# Minibinder design against a bacterial sulfurtransferase

The target was a bacterial sulfurtransferase. The site combined helical surface with several loops and the C-terminal tail, and a 76-residue minibinder faced it with a β-sheet.

Target sequence: MALEVNGKTVEVTENGYLVNQEDWTEAVGQAVADADKLEMTEKHWDIVNYLRDAHFNEGGAEPNERTIMKEMSKKWGAKASSKDMYNMFPGMPSKQGRKIAGLSQSTRKGGY

Starting binder: QNNEDEPSYEISIYNITPSGGYTVTKREITLREARKIIAEIKKDPNAQIEEFPDEFGAPFRGPNGDSLVIIVSKIQ

Co-folded model of the target and the binder:
Amino acid sequence: MALEVNGKTVEVTENGYLVNQEDWTEAVGQAVADADKLEMTEKHWDIVNYLRDAHFNEGGAEPNERTIMKEMSKKWGAKASSKDMYNMFPGMPSKQGRKIAGLSQSTRKGGY
Amino acid sequence: QNNEDEPSYEISIYNITPSGGYTVTKREITLREARKIIAEIKKDPNAQIEEFPDEFGAPFRGPNGDSLVIIVSKIQ
Repeated sequence: MALEVNGKTVEVTENGYLVNQEDWTEAVGQAVADADKLEMTEKHWDIVNYLRDAHFNEGGAEPNERTIMKEMSKKWGAKASSKDMYNMFPGMPSKQGRKIAGLSQSTRKGGY
Repeated sequence: QNNEDEPSYEISIYNITPSGGYTVTKREITLREARKIIAEIKKDPNAQIEEFPDEFGAPFRGPNGDSLVIIVSKIQ
């Protein structure tokens, strides 16, 4: 399967994950979000960038929902509640956000 | 308090597949309904409950690896 990004074809899995992580750019991430019909805001990108940072700079770490909420509360200087997180990423920040971040589908057991 | 029968909370119910596909249902509920739902969720030892003054959240593991996430929040 494929996405069209700036006239370039980008290969994705059946579940919408990038086949080649090196294809990722912000424009690619936006196209993935558009395929999910998700409107991206600055806070969405904060989460996406956090997930990428954890992956590349923290030994391939896969933050869970609680970790994401904790880190975003620190970054935003205000509580990031479950309501806020699932309003932004109805498919879960740790899953839908990871897909938009151009990272592979999570291998963690369970969905929380 | 006799406000328990007026709509004052929102319940949001997310069903999320392992790949991150989802459906969501939202409706208004009363304080009485919210208390009943929260009490029932608290009976599940596998629910990872997160509680705040105006919000209750509980993800569950559903059948086939799906996640069921229930959020009860006060309407502002």

Every structure and binding outcome here came from computation, and none was measured. A script chose the substitutions, and each mutant was built on and compared with the reference, meaning the best design up to that point. Residues belong to the binder unless marked as the target's.

## The first hairpin and the sheet face

In P18Y/E50L, the replaced loop proline had grazed target K95 and Q105, and E50 on strand 3 had hydrogen-bonded to target S82. There was reason to expect much weaker binding. No reliable pose emerged. Losing the polar contact of E50 may have mattered, but so may the bulk of the tyrosine.

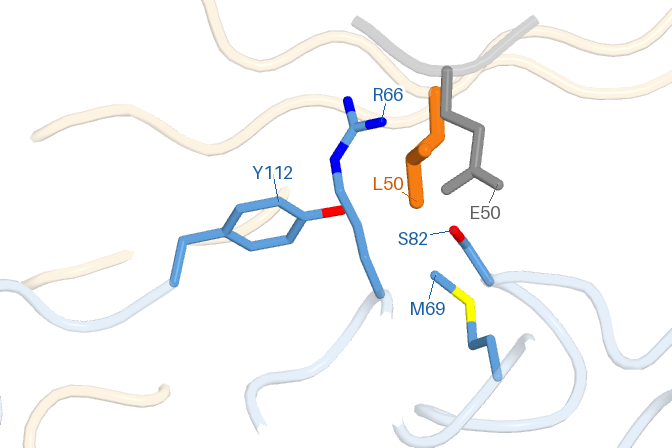
E50L near target R66, M69, S82 and Y112, with the old side chain gray, the new one orange and target residues blue. Here and below, any dashes link polar atoms that lie close in one sampled model; some don't hold up in repeat predictions, and the text doesn't count them.

P18A/G21K changed the same proline along with G21 on strand 2, which had no lasting target contact. Predicted affinity improved, and this mutant became the reference. A18 kept the proline's light contacts, while K21 hydrogen-bonded to target N15. A long polar side chain reaching a new partner plausibly helped, though neither substitution was tested alone.

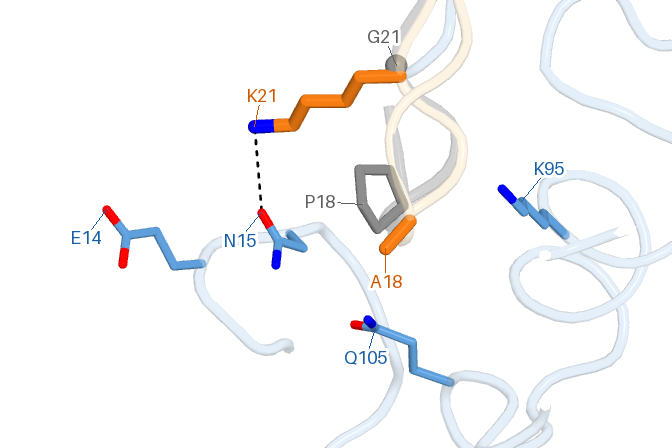
P18A/G21K beside target E14, N15, K95 and Q105.

A18R/Q48S/I71K altered the new alanine, the glutamine resting on target Y112, and a strand 5 isoleucine lying against target S82, K83 and Y86. The prediction classed it as strongly affinity-reducing. The binder could not be placed with confidence, perhaps because lysine put a charge where isoleucine had supplied nonpolar packing.

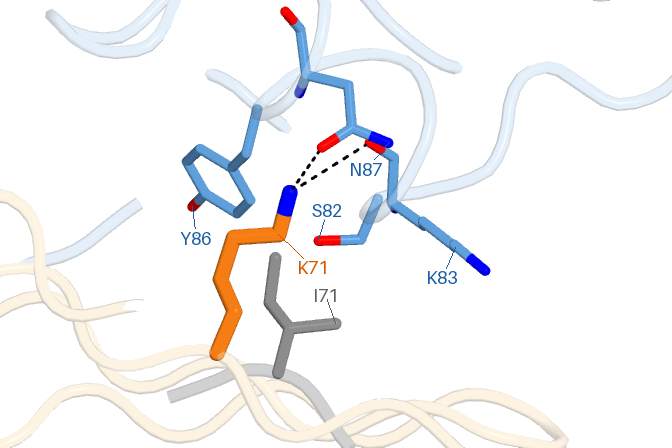
I71K with target S82, K83, Y86 and N87.

I16W/A18I/S19Y enlarged A18 and two nearby residues. I16 on strand 1 had nestled against target Y86, G91 and M92, while S19 had touched target N15 and made a backbone hydrogen bond to target Y17. The variant was expected to bind far less tightly than the reference. It had no dependable pose, and crowding around the hairpin was one possible cause.

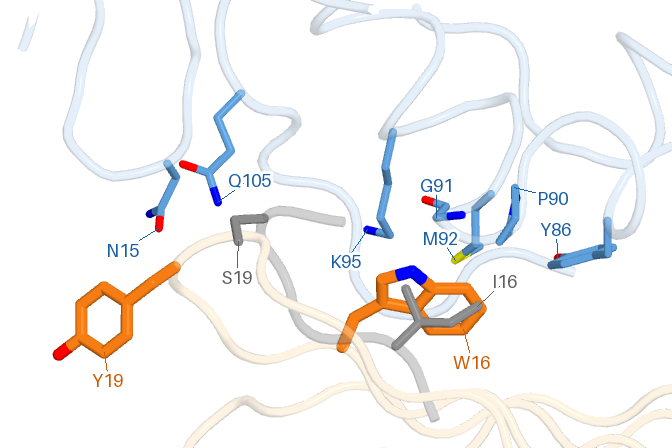
I16W and S19Y among target N15, Y86, G91, M92 and K95.

## The E55 loop and strand 5

Before I49W/E55D/G65A/V69L, I49 had brushed target R66, the G65 backbone had bonded to target K95, and V69 had leaned on target Y86. E55 had hydrogen-bonded to target S81 and the backbone of target S82 and K83. Much weaker binding was predicted, with no convincing complex. Carboxylates suit the exposed backbone amides at the start of a helix, and aspartate may have been too short to reach them, although the three larger residues could also have interfered.

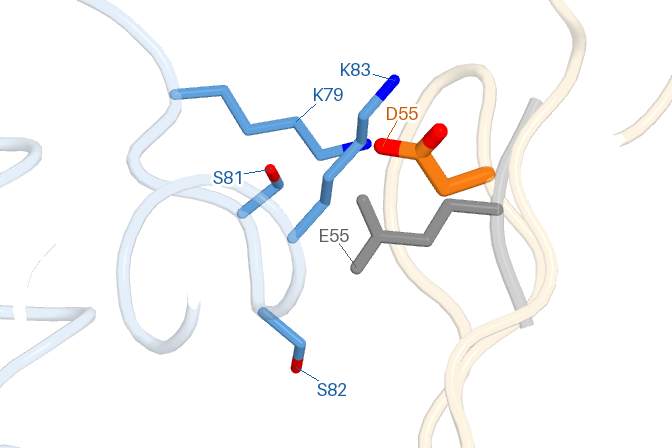
E55D beside target K79, S81, S82 and K83.

E55K/S67Q reversed the charge of that glutamate and lengthened a strand 5 serine in faint contact with target M92, K95 and G110. Computed affinity fell sharply, and the pose was uncertain. Lysine cannot accept hydrogen bonds as glutamate does, and it may have been repelled by target K83.

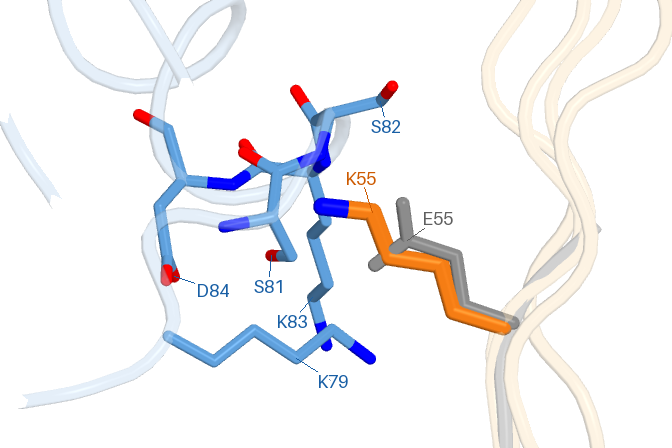
E55K near target K79, S81, S82, K83 and D84.

I16W/Q48I/D66Q/S67E revisited I16 by target G91, Q48 by target Y112 and S67 by target K95, and added D66, which had skimmed target G110. It was classed as strongly affinity-reducing in the prediction. No trustworthy pose was available to explain this, though tryptophan may again have been too large for position 16.

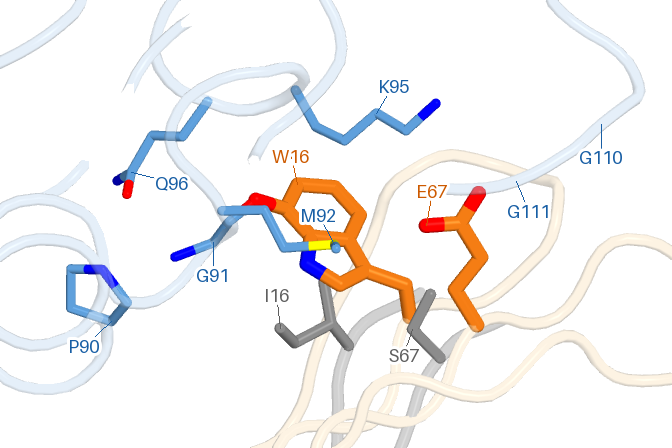
I16W and S67E with target P90, G91, M92, K95 and G110.

I16M/F52Q/G65D replaced the same isoleucine, a loop phenylalanine against target K79, and the glycine bonded to target K95. This variant was expected to bind less tightly than the reference. The binder shifted, with M16 meeting target D36, P90, G91 and Q96. Q52 stayed on target K79, and D65 kept the backbone bond while adding a hydrogen bond to target Y17. The new contacts apparently did not repay the loss of packing between position 16 and target Y86 and M92.

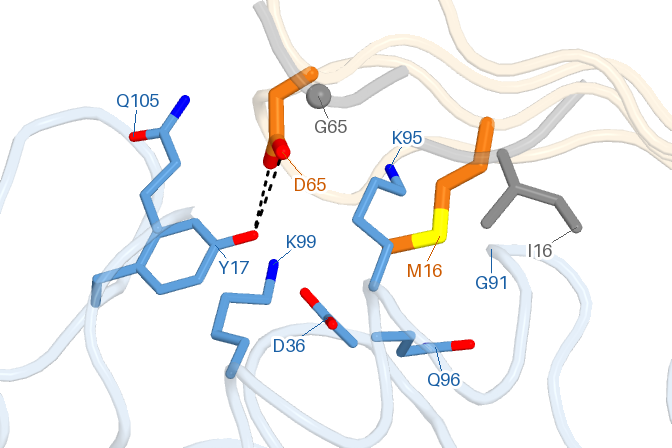
I16M and G65D among target Y17, D36, G91, K95, Q96 and Q105.

## Around target P90

In T17S/Y22E/K26R/I49F, the original T17 had bonded through its backbone to target K95, and I49 had lain just within reach of target R66. On strand 2, Y22 had covered target P90 and G91, and K26 had hydrogen-bonded to target N87. There was reason to expect far weaker binding. The model found no firm placement, possibly because a carboxylate suited the proline surface poorly.

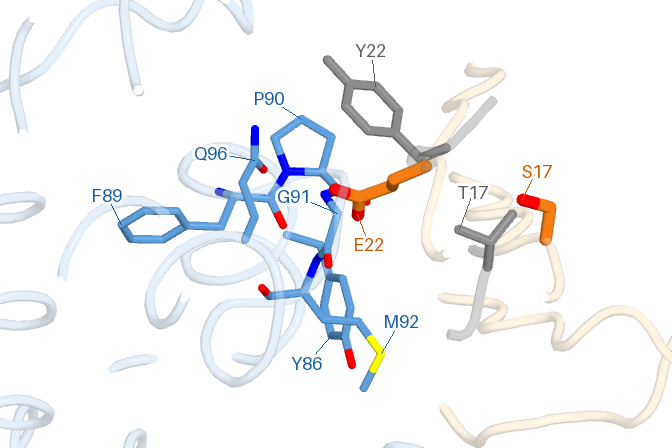
Y22E and T17S near target Y86, P90, G91, M92 and Q96.

Y14E/A18R/R61Y/G65S changed A18 and G65, both beside target K95, together with Y14, whose ring had lain on target Y86 and P90, and R61, which had met target G110. Predicted affinity dropped steeply, and no credible pose remained. Trading an aromatic ring for a charge on a nonpolar patch was a likely contributor.

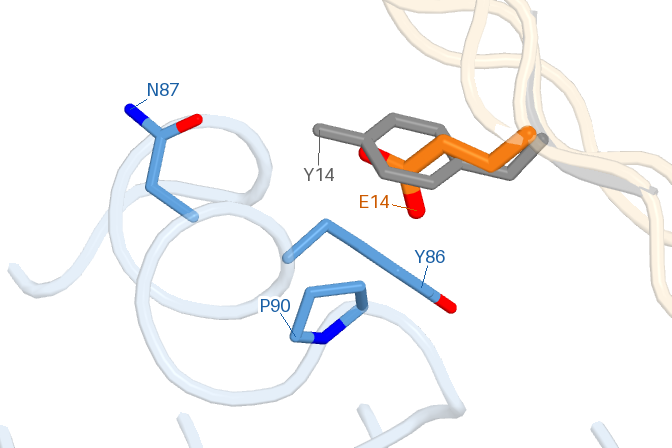
Y14E facing target Y86, N87 and P90.

## Strand 4 and the target's tail

E4L/N15D/P59K/R61S replaced two residues without steady contacts and two on strand 4, where P59 had rested on target Y112 and R61 on target G110. The prediction classed it as strongly affinity-enhancing, and it became the reference. K59 formed a salt bridge with target E65, lay along target M92, G111 and Y112, and hydrogen-bonded to the backbone of target G111. S61 only grazed target G110, and L4 and D15 made no steady contact. Lysine's nonpolar stem and charged tip offered the likeliest explanation, though K59 was not tested alone.

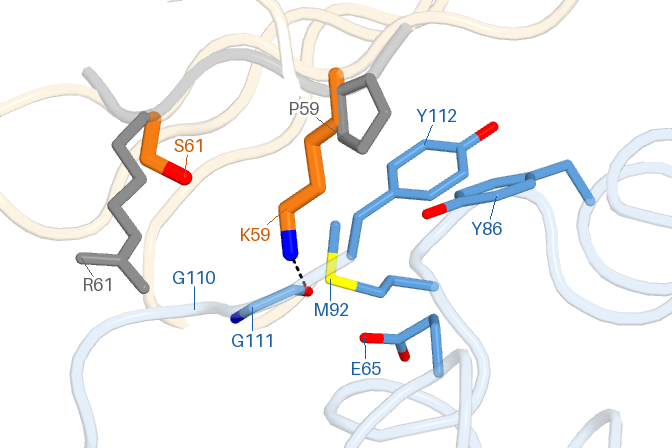
P59K and R61S with target E65, M92, G110, G111 and Y112.

K26Y/E50I/G57Y/K59I removed that lysine, the K26 bond to target N87, and a salt bridge that E50 now made with target R66. G57 had been in marginal contact with target Y112. The variant was expected to bind much less tightly. Y57 settled against target M69, S82 and Y86, and both isoleucines touched the former salt-bridge partners, but Y26 lost contact. Added packing seemed a poor exchange for paired charges.

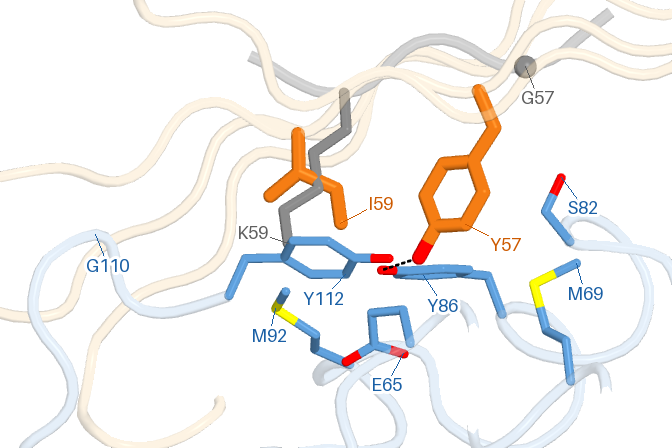
K59I and G57Y among target E65, M69, S82, Y86 and M92.

K26N/Q48Y changed the partner of target N87 and a glutamine that both touched target Y112 and bonded to its backbone. The model pointed to much weaker binding. Y48 stayed against target Y112 and hydrogen-bonded to target R66, while N26 had no steady partner. Asparagine was probably too short to reach target N87, and the tyrosine may have disturbed E50, which left target Y112.

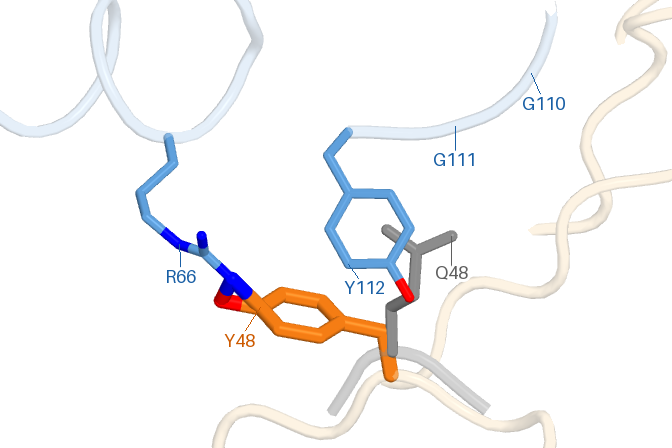
Q48Y beside target R66, G110, G111 and Y112.

## The target Y86 patch and its rim

In Y14F/R35K/G62F, only Y14 had been in steady contact, with target Y86 and P90. Predicted affinity improved, making this the new reference. F14 kept both contacts, suggesting that the hydroxyl was dispensable, and K35 and F62 stayed clear of the target. Elsewhere, D54 gained a salt bridge with target K79 as F52 moved to target S82. The contacts did not reveal which substitution was responsible.

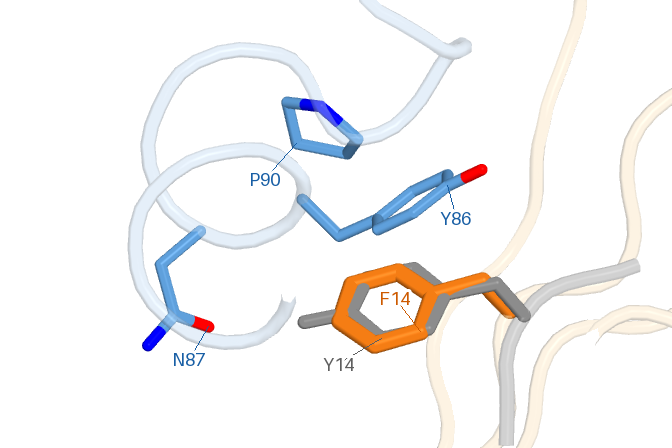
Y14F against target Y86, N87 and P90.

S19G/E50F/F52D/S61I altered residues that had engaged, in turn, target N15 and Y17, target R66, target S82, and target G110 and G111. Its predicted class was affinity-reducing. G19 scarcely reached target N15, F50 lay on target S82, and D52 had no stable contact. I61 stayed against the tail without the serine's hydrogen bond to target G111. The lost polar interactions probably outweighed the new packing.

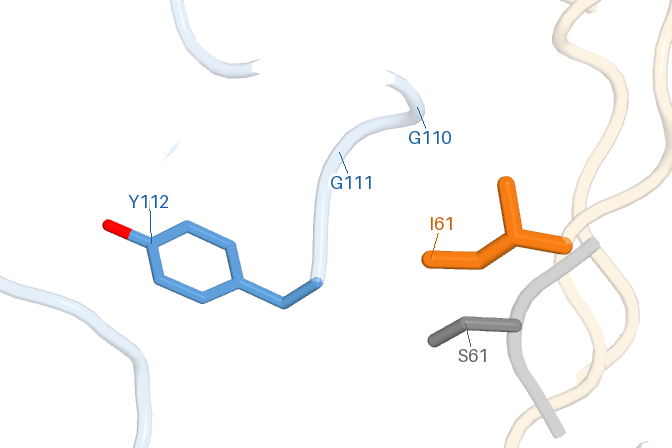
S61I next to target G110, G111 and Y112.

K59F/F62Y/S73Y replaced the lysine paired with target E65, the noncontacting F62, and a strand 5 serine hydrogen-bonded to target K83. The variant was expected to bind less tightly than the reference. F59 covered target M92, G111 and Y112, Y73 touched target K83 without bonding, and Y62 remained unengaged. As with isoleucine at position 59, packing apparently could not replace the salt bridge.

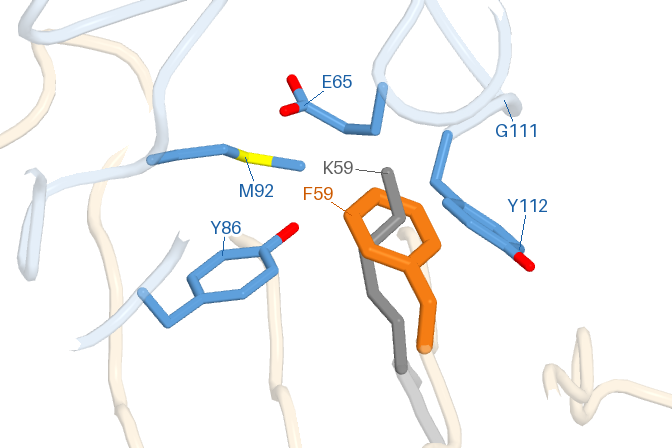
K59F with target E65, Y86, M92, G111 and Y112.

I16V/G20K/E50I/S67E shortened the isoleucine on target Y86, G91 and M92, removed the partner of target R66, and changed two residues lightly touching target K95. There was reason to expect far weaker binding. The pose moved: E67 formed a salt bridge with target K95, but V16 no longer reached target Y86, I50 met target G111, and K20 only brushed target P90. T17 and S19 also lost their backbone bonds, suggesting a poorly seated hairpin.

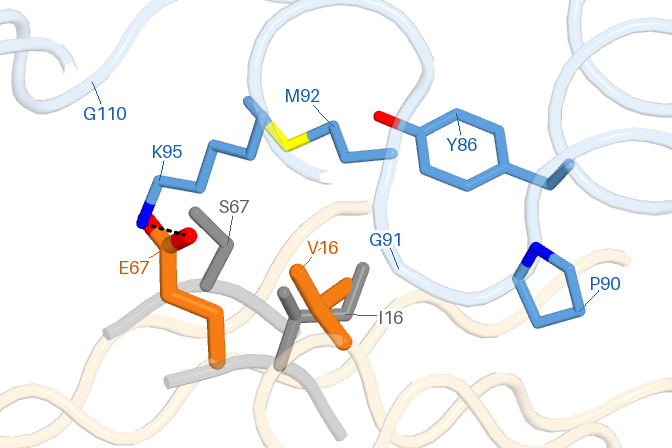
I16V and S67E among target Y86, G91, M92, K95 and G110.

Before K21Q/Y22S/Q48L/S73D, K21 had bonded to target N15, Y22 had covered target P90 and G91, Q48 had bonded to the backbone of the target's tail, and S73 to target K83. Predicted affinity was essentially unchanged, and the reference was kept. Q21 and L48 made only faint contacts, but S22 hydrogen-bonded to the backbone of target P90, and D73 formed a salt bridge with target K83. Gains and losses may have cancelled.

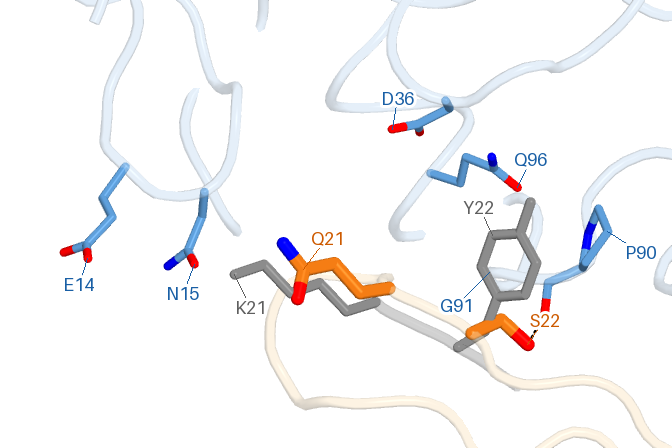
Y22S and K21Q near target N15, P90, G91 and Q96.

K21Y/Q48M/F52L/E55K again changed the partners of target N15 and the tail, along with F52 on target S82 and E55 at target S81 to K83. The prediction classed it as strongly affinity-reducing, and no reliable complex emerged. Since positions 21 and 48 had just tolerated other changes, the charge reversal at position 55 was the leading suspect.

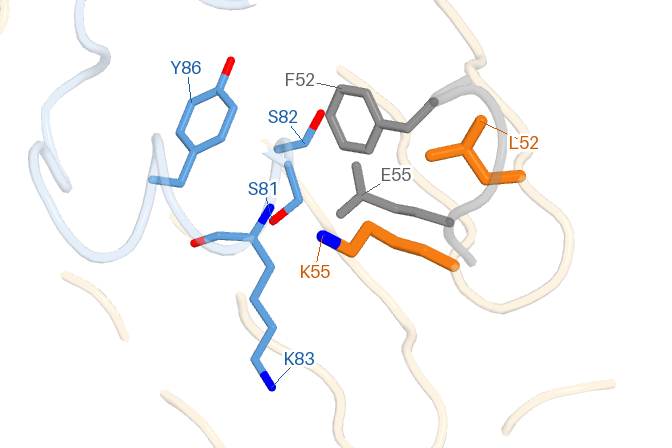
E55K and F52L beside target S81, S82, K83 and Y86.

## The whole interface

The best design was the Y14F/R35K/G62F mutant, which also carried P18A/G21K and E4L/N15D/P59K/R61S. It was predicted to bind far better than the starting binder, with a confidently modelled interface.

Final binder: QNNLDEPSYEISIFDITASGKYTVTKREITLREAKKIIAEIKKDPNAQIEEFPDEFGAKFSFPNGDSLVIIVSKIQ

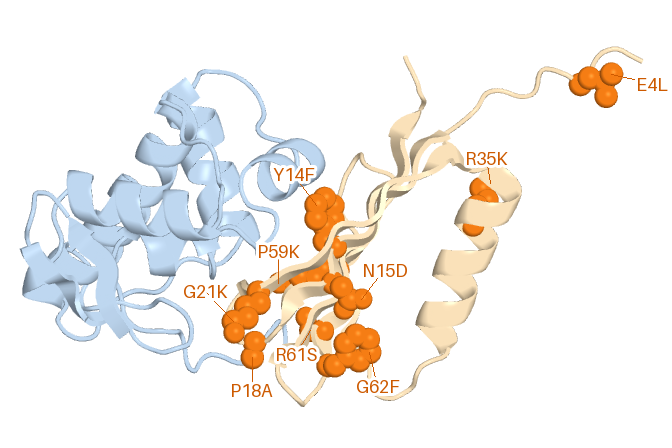
The final complex, with the target pale blue, the binder pale orange and side chains that differ from the start as orange spheres.

The predictions favored a nonpolar center over target Y86 and P90 to M92, with an aromatic ring at binder position 14, isoleucine at 16, and V69 and I71 alongside. Around it they favored matched polar partners: lysine at 59 for target E65, glutamate at 50 for target R66, lysine at 26 for target N87, and glutamate at 55 for the backbone of target S82 and K83. Backbone bonds from T17 and G65 to target K95, and from S19 to target Y17, completed the interface. Positions 21, 22, 48 and 73 accepted one joint change in which new polar contacts replaced old ones.

The predictions disfavored charges in the nonpolar center, hydrophobic replacements for E50 or K59, a shorter or positive residue at 55, and every tested replacement of I16, S19, K26 or G65. Because substitutions always came in groups, these preferences were inferred from combinations rather than established one position at a time.